# Antibody Fv designs against the bacterial UPF0235 protein YggU

Target sequence: MNAVTVNDDGLVLRLYIQPKASRDSIVGLHGDEVKVAITAPPVDGQANSHLVKFLGKQFRVAKSQVVIEKGELGRHKQIKNH

Starting Fv, numbered sequentially along each chain: VH: QVQLQQSGAELVRPGTSVKISCKASGYNLLFDWFGWVKQRPGHGLEWIGDIALVNGRTNYNEKFKGKATLTADTSSSTAYMQLSSLTSEDSAVYFCATGQITFEYWGQGTTLTVSS VL: DIQMTQSSSSFSVSLGDRTTITCKASEDVDGDVAWFQQKPGNAPRLLISGATDLETGVPSRFSGSGSGKDYTLSITSLQTEDVATYYCQQEYSSLWTFGGGTKLEIK

Folding the sequences together gives this model.
């Protein structure tokens, strides 16, 4: 499986989330996932909202275009970036 | 450490086009964008646009639509900016820059002089 | 577009002094402000992102503060190498804009 898939309608990412980091960052490729560190605590809605905002800024898209497709409650997530 | 190396200075005539390159080395920048910034003497910094290396997606400052065209070559980690229909207003230093939050790493700049 | 205004175009300052540079946004930018240092002949250097987050390798005498529309860059114990032009930038909208710059000069 690929960590990054480019489709006609956007970018699909398979992520591993490291919460409570000292800085928000895309750490790198780790196997078939992209490791993403975020400063937010691992509280469901807060961590996800923070992640979506960070990825929107990183990929230069509105945060409404960043959708968690799978793994909303876990550290392994699939993200669609329209 | 990320390094951005830009192509050399250009002296060109009005009405022509020029293509400036920006080559990245040091890290995998697949998830980063390459931004371009114009600096005229006495005018500060202007964001021109950016391009994502992963899929070639671009964002442009409206002022530069039709003036600047951004492309990238993912295999060589190189971004390009073409400036068309050049006038004296295009004489400036042009920087490329990249990062995960904002402009963390900068190229050395490319001086463009448009002269008759 | 969100305009970023640096009210002072230049300051004359003494070595060792504390100096502040201000930047006002035309609308609330939620702390999404970066600060850059630029010396003649060089590219800008990122000092601070997110209004307060000091970049790696930037001396601790630099700090950022502010919220809403009003942001400051502070330099304590000014050094000779701090003579430069300083720019703010909003990173809130996808249409990035810079302030006009503030040049520090030594008295």
């Amino acid at each position: 499986m690929n960590a990054v898939t480019v489709n006609d309608d956007g970018l699909v990412l398979r992520l591993y989330i490291q919460p409570k980091a000292s800085r928000d960052s895309i750490v790198g490729l780790h196997g078939d996932e992209v490791k993403v560190a975020i400063t937010a605590p691992p509280v469901d809605g807060q961590a996800n909202s923070h992640l979506v905002k960070f990825l929107g800024k990183q990929f230069r898209v509105a945060k409404s275009q960043v959708v968690i497709e799978k793994g909303e409650l876990g550290r392994h997530k699939q993200i669609k970036n329209h | 450490q990320v390094q951005l190396q830009q192509s050399g200075a250009e002296l060109v005539r009005p009405g022509t086009s020029v293509k400036i390159s920006c080559k990245a080395s040091g890290y995998n920048l697949l998830f980063d964008w390459f931004g371009w910034v114009k600096q005229r003497p006495g005018h500060g910094l202007e964001w021109i646009g950016d391009i994502a290396l992963v899929n070639g997606r671009t964002n442009y400052n409206e002022k530069f639509k039709g003036k600047a065209t951004l492309t990238a070559d993912t295999s060589s980690s190189t971004a390009y900016m073409q400036l068309s229909s050049l006038t004296s207003e295009d004489s400036a230093v042009y920087f490329c820059a990249t990062g995960q939050i904002t402009f963390e790493y900068w190229g050395q700049g490319t001086t463009l002089t448009v002269s008759s | 577009d969100i305009q970023m205004t640096q009210s002072s175009s230049s300051f004359s300052v003494s070595l060792g002094d504390r100096t502040t540079i201000t930047c006002k946004a035309s609308e609330d930018v939620d702390g999404d402000v970066a600060w850059f240092q630029q010396k003649p002949g060089n590219a800008p250097r990122l000092l601070i992102s997110g209004a307060t987050d000091l970049e790696t390798g930037v001396p601790s005498r630099f700090s950022g503060s502010g919220s809403g529309k009003d942001y400051t860059l502070s330099i304590t114990s000014l050094q000779t190498e701090d003579v430069a032009t300083y720019y703010c930038q909003q990173e809130y909208s996808s249409l990035w804009t810079f302030g006009g710059g503030t040049k520090l000069e030594i008295k």

Every structure and binding outcome here comes from computation, and none has been measured.

## Design 1

VH Phe31Tyr + VL Leu54Ile is flagged for a predicted loss of affinity against the starting baseline. VH Phe31, in CDR-H1, nestles among target Val4, Ile26, Leu29, Val34 and Phe59, and its backbone hydrogen-bonds to Gln58. Tyrosine holds none of these contacts, perhaps because its hydroxyl fits poorly in a nonpolar pocket. Neighboring VH Leu29 and Leu30 take over a few, while VL Ile54 only grazes target Arg23.

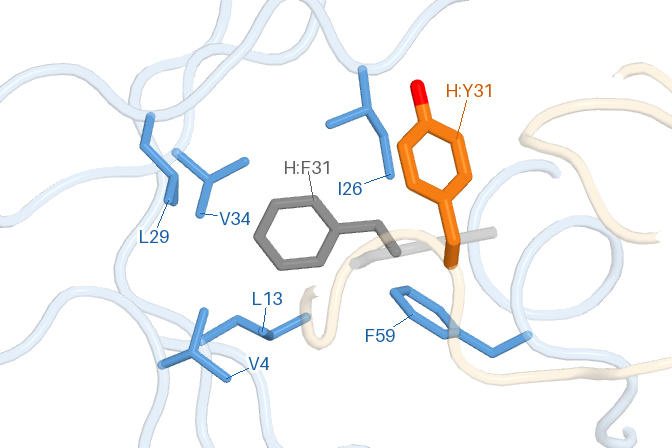
VH Phe31Tyr beside target Val4, Ile26, Leu29, Val34 and Phe59, with the old side chain gray, the new one orange and target residues blue. The close-ups each come from a single predicted structure, whose polar contacts are dashed; the discussion ignores those that don't recur across predictions.

## Design 2

VH Asp50Arg + VL Ser49Thr gives a far worse predicted binder, with no reliable pose. In the baseline, VH Asp50 of CDR-H2 forms a salt bridge with Arg60, on a target loop. Arginine would replace that attraction with repulsion. This is the likelier cause, since framework residue VL Ser49 has no stable target contact.

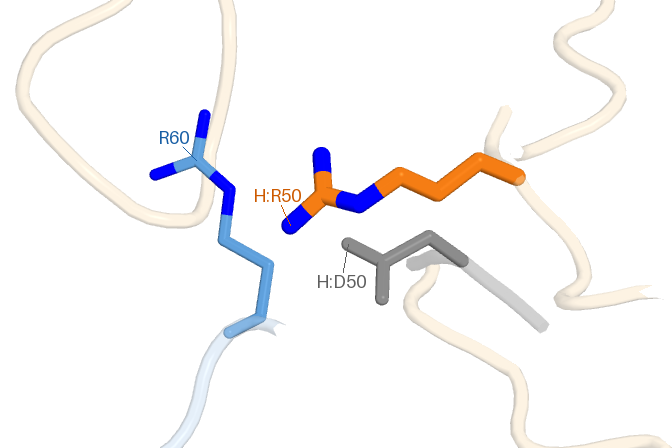
VH Asp50Arg near target Arg60.

## Design 3

With VH Asn59Ser + Gly99Arg + Gln100Asp, predicted binding worsens sharply and the Fv cannot be confidently placed. VH Gln100, in CDR-H3, normally hydrogen-bonds to the target Ile26 backbone and lies against Ile26 and Gln58. Aspartate is shorter and has no side-chain donor. VH Asn59 and Gly99 only brush the target, though a bulky arginine at 99 could also disturb the CDR.

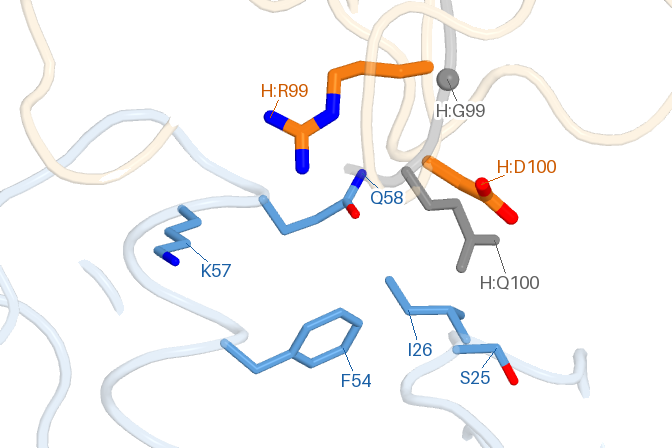
VH Gln100Asp and Gly99Arg near target Ile26, Lys57 and Gln58.

## Design 4

Think of VH Gly56Leu + VL Glu91Gln + VL Trp96Phe as a predicted upgrade to binding. In CDR-L3, Phe96 rests against target Arg60 as tryptophan did, and Gln91 gives up a marginal contact with Lys57. VH 56 has no lasting contact before or after.

Elsewhere, VH Trp33 gains a hydrogen bond to the target Gln58 backbone and VH Ile101 settles against Lys57 and Gln58, while VH Asp32 loses its bond to Gln58. The smaller ring may allow a closer fit, but no change is tested alone. All three enter the baseline.

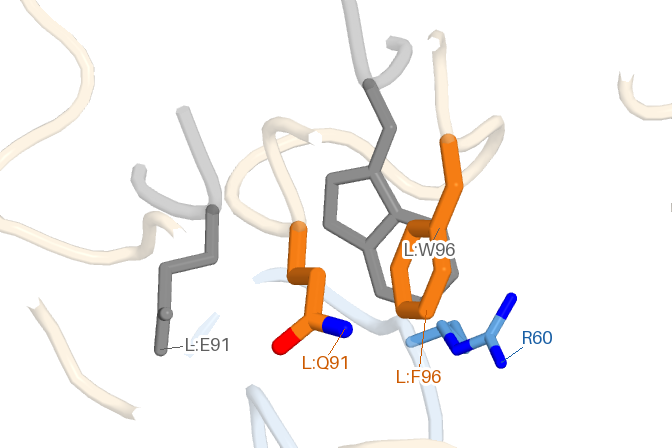
VL Trp96Phe and Glu91Gln with target Arg60.

## Design 5

VH Trp33Glu + VH Gln100Tyr + VL Ser94Tyr is predicted to be strongly affinity-reducing, and no dependable pose emerges. VH Trp33, in CDR-H1, covers target Phe59 and Arg60 and bonds to the Gln58 backbone, roles that glutamate is poorly equipped to fill. The tyrosines add bulk where VH Gln100 bonds to target Ile26 and the VL Ser94 backbone bonds to Arg60. Any of the three could be responsible.

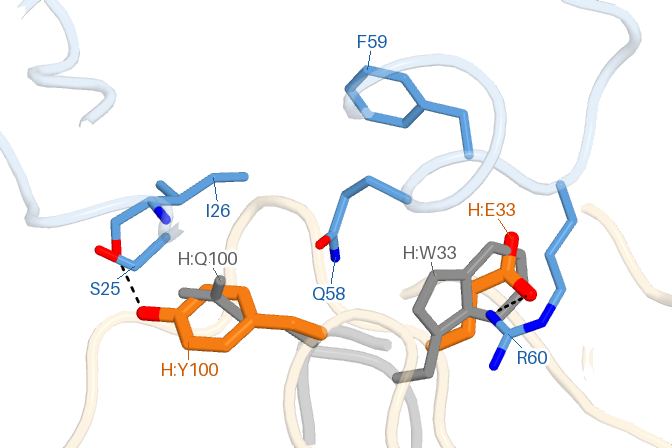
VH Gln100Tyr and Trp33Glu near target Ile26, Gln58, Phe59 and Arg60.

## Design 6

VL Asp30Trp + Ser93Gly + Ser94Asn greatly weakens modelled binding to the target. Locally, little happens: VL 30 in CDR-L1 loses a faint contact with target Lys53, VL 93 stays uninvolved, and Asn94 keeps the backbone bond to Arg60. However, VH Ile101 leaves the target helix residues Phe54, Lys57 and Gln58 for Arg23. That may account for the drop, though the contacts do not show what triggers it.

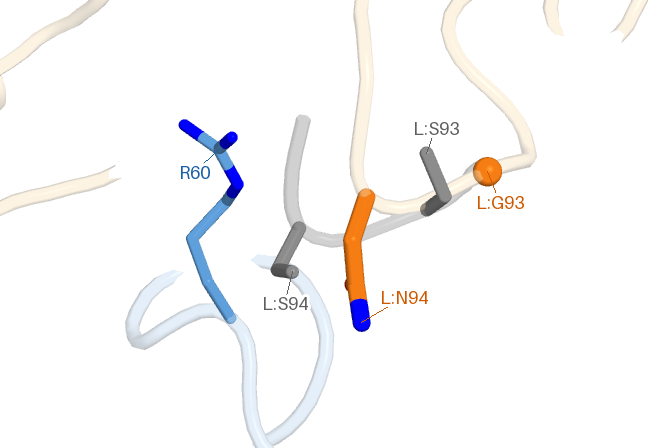
VL Ser94Asn and Ser93Gly near target Arg60.

## Design 7

VH Phe31Ile + VL Asp32Glu is flagged for a large predicted affinity loss. Isoleucine leaves the nonpolar pocket and merely skims target Gln58, the pose shifts, and VH Trp33 loses its hydrogen bond. VL Glu32 keeps the salt bridge to target Lys57 and adds one to Lys53, evidently without compensating. Together with Design 1, this suggests that the pocket needs the shape of phenylalanine as well as its hydrophobicity.

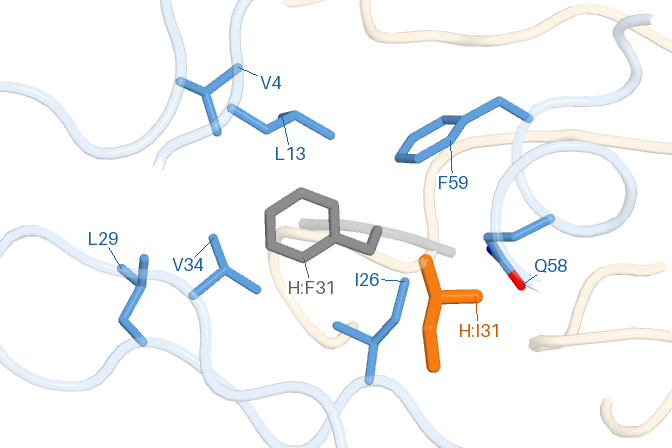
VH Phe31Ile with target Val4, Ile26, Val34, Gln58 and Phe59.

## Design 8

VH Asp50Lys + VH Arg57Tyr + VL Asp30Gln makes a much poorer binder in the prediction, with no trustworthy pose. Lysine again puts a positive charge where the partner of target Arg60 belongs. The design also replaces VH Arg57, which hydrogen-bonds to the target Phe59 backbone, and removes a negative charge near Lys53, so several losses may add up.

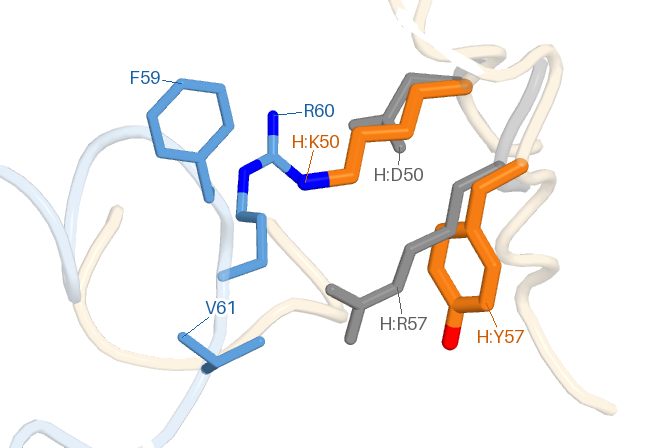
VH Arg57Tyr and Asp50Lys laid onto the baseline pose, near target Phe59, Arg60 and Val61.

## Design 9

For VH Trp33Tyr + Ile101Trp, the computed verdict is worsened binding. Tyr33 preserves the bond to the target Gln58 backbone and the contact with Arg60, but no longer reaches Phe59. In CDR-H3, Trp101 touches only target Lys57, whereas isoleucine also meets Phe54 and Gln58. Both positions stay hydrophobic, yet each seems to fit the helix less well.

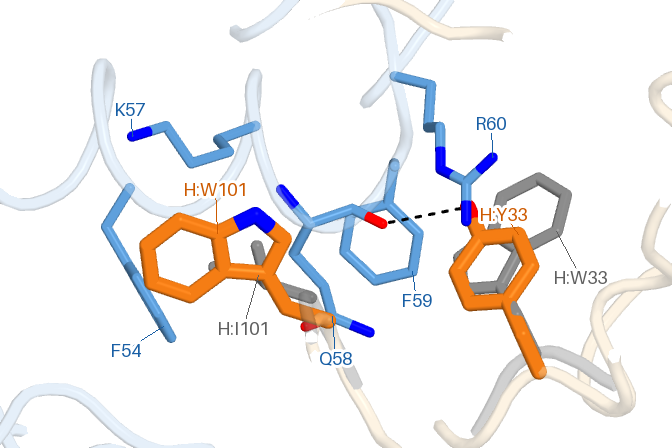
VH Trp33Tyr and Ile101Trp against target Phe54, Lys57, Gln58, Phe59 and Arg60.

## Design 10

VH Val54Leu + Gln100His amounts to a predicted downgrade to binding. The longer Leu54, in CDR-H2, keeps target Leu11 and also reaches Val4. His100 bonds to target Gln58 through its backbone, but loses glutamine's packing and its hydrogen bond to Ile26. That loss at the edge of a target strand probably outweighs the added nonpolar contact.

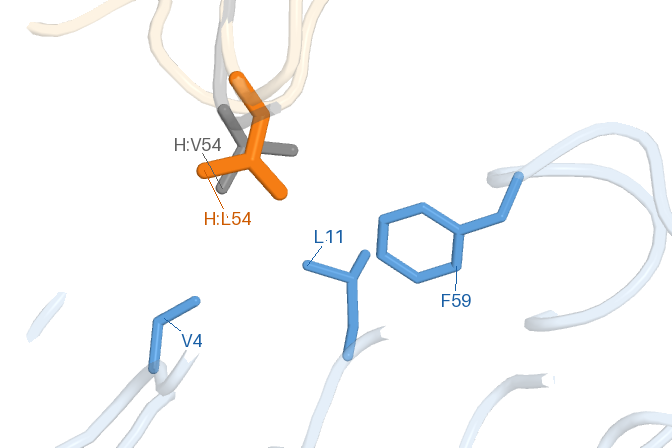
VH Val54Leu beside target Val4, Leu11 and Phe59.

## Design 11

VH Ile101Asp + VL Ser94Leu is computed to be affinity-reducing. Asp101 still touches target Phe54, but loses Lys57 and Gln58 and brings its negative charge close to target Asp24. VH Trp33 also loses its hydrogen bond. VL Leu94 keeps the backbone bond to target Arg60 and adds packing on Arg60 and Val61, which makes the aspartate the more plausible liability.

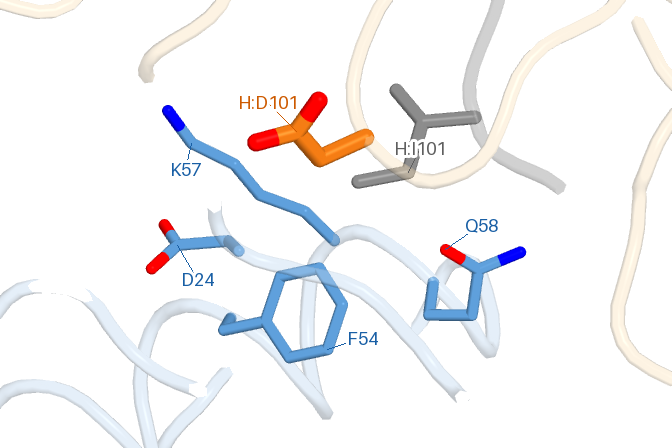
VH Ile101Asp near target Asp24, Phe54, Lys57 and Gln58.

## Design 12

VH Trp33Met + Asn55Phe is expected to weaken binding substantially. Methionine retains only the contact with target Arg60, having neither the broad ring that covers Phe59 nor a donor for the Gln58 backbone. In CDR-H2, Phe55 trades target Val6 for Leu11, Leu13 and Phe59. Meanwhile VH Phe31 loses Phe59 and VH Val54 loses Leu11, so the new ring may simply displace existing contacts.

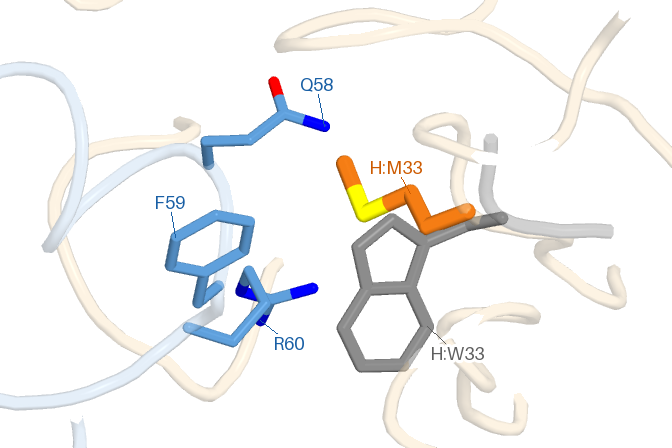
VH Trp33Met with target Gln58, Phe59 and Arg60.

## Design 13

VH Asp50Pro + VH Val54Ala + VL Phe96Tyr is flagged for a steep fall in predicted affinity, and its pose is unresolved. Proline cannot form the salt bridge to target Arg60 and may distort the VH backbone. Alanine offers less surface to target Leu11, and tyrosine adds a hydroxyl to the ring beside Arg60. Their separate effects are unknown.

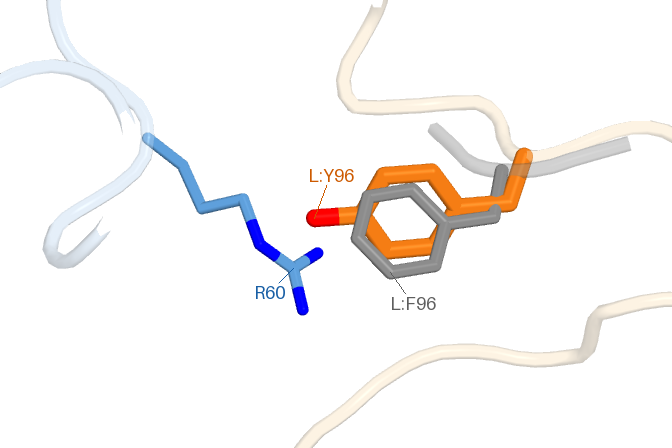
VL Phe96Tyr laid onto the baseline pose, next to target Arg60.

## Design 14

VH Leu30Pro + VH Asn59Ala + VL Asp30Lys yields a far weaker modelled binder. All three original residues touch the target only lightly. VH Ala59 now lies against target Arg60, but the pose shifts, VL Phe96 loses Arg60 and VH Ile101 loses Phe54. Proline may reshape CDR-H1 next to VH Phe31, and the new lysine may be repelled by target Lys53.

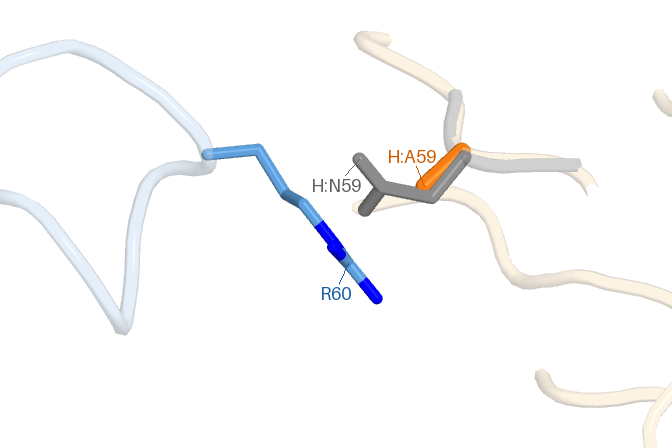
VH Asn59Ala near target Arg60, with the baseline binder laid onto the new pose.

## Design 15

With VH Asp50Gly + Phe103Leu, predicted binding worsens severely and no convincing pose is found. VH Phe103, in CDR-H3, has only slight contact with target Arg60, although it may support nearby residues. Glycine deletes the salt bridge to Arg60 without introducing repulsion, which suggests that the attraction itself matters.

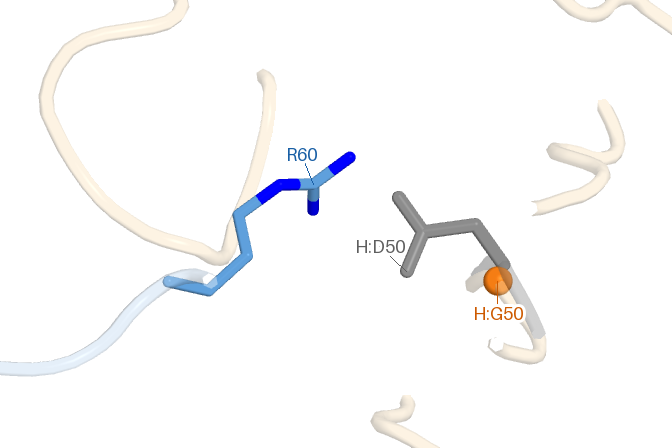
VH Asp50Gly laid onto the baseline pose, near target Arg60.

## Design 16

Think of VH Leu56Gly + VL Ser94Ile as roughly neutral for predicted binding. VL Ile94 exchanges the backbone hydrogen bond to target Arg60 for packing against it, possibly an even trade. VH 56 again makes no lasting contact, hinting that its leucine contributes little to Design 4. The baseline keeps VH Leu56 and VL Ser94.

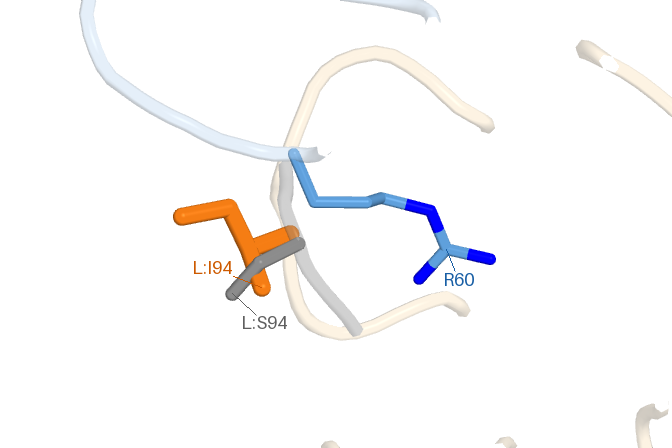
VL Ser94Ile beside target Arg60.

## Design 17

VH Ala52Leu + VL Ser94Ala is predicted to be affinity-enhancing. In CDR-H2, Leu52 reaches target Phe59, where alanine has no stable contact. VL Ala94 keeps the backbone bond to target Arg60 and also packs against it, while VH Phe31 gains Leu13. Both changes appear to add nonpolar contact without disturbing the main anchors, though neither is isolated. Both enter the baseline.

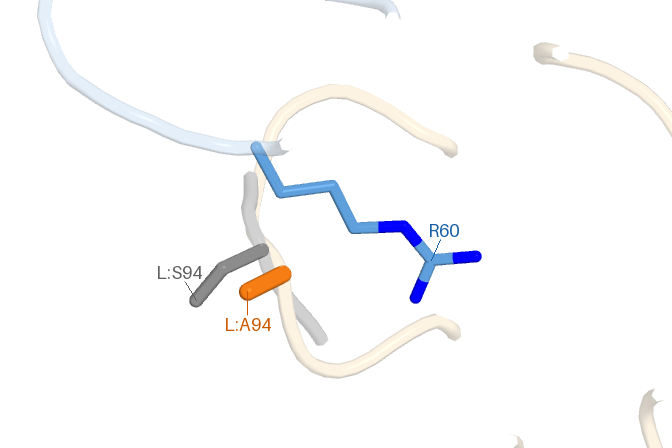
VL Ser94Ala beside target Arg60.

## The final design and what YggU favors

Design 17 is the best overall, with a confidently modelled interface and far better predicted binding than the start. It carries VH Ala52Leu + Gly56Leu and VL Glu91Gln + Ser94Ala + Trp96Phe.

Final sequence: VH: QVQLQQSGAELVRPGTSVKISCKASGYNLLFDWFGWVKQRPGHGLEWIGDILLVNLRTNYNEKFKGKATLTADTSSSTAYMQLSSLTSEDSAVYFCATGQITFEYWGQGTTLTVSS VL: DIQMTQSSSSFSVSLGDRTTITCKASEDVDGDVAWFQQKPGNAPRLLISGATDLETGVPSRFSGSGSGKDYTLSITSLQTEDVATYYCQQQYSALFTFGGGTKLEIK

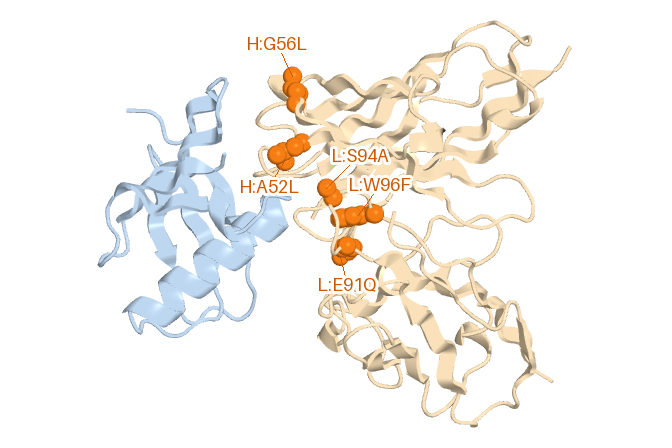
The whole final complex, with the target pale blue, the binder pale orange and side chains that differ from the start as orange spheres.

Because every design combines changes, preferences at single positions are inferences. The predictions favor phenylalanine at VH 31, filling the pocket of target Val4, Leu13, Ile26, Val34 and Phe59. Aliphatic VH Leu52 and Val54 extend that patch over Phe59 and Leu11.

Target Arg60 is best served by a negative charge at VH 50, aromatic VH Trp33 and VL Phe96, and a small residue such as alanine at VL 94. All four designs replacing VH Asp50 lack a reliable pose.

The predictions also favor hydrogen bonds to the target backbone, from VH Trp33 to Gln58 and from VH Gln100 to Ile26. Along the target helix, they favor compact, nonpolar VH Ile101 and an acidic VL 32 facing Lys57.

They disfavor a positive charge facing target Arg60, a negative charge near Asp24, smaller residues at VH 33, and extra peripheral contacts gained at the expense of these anchors.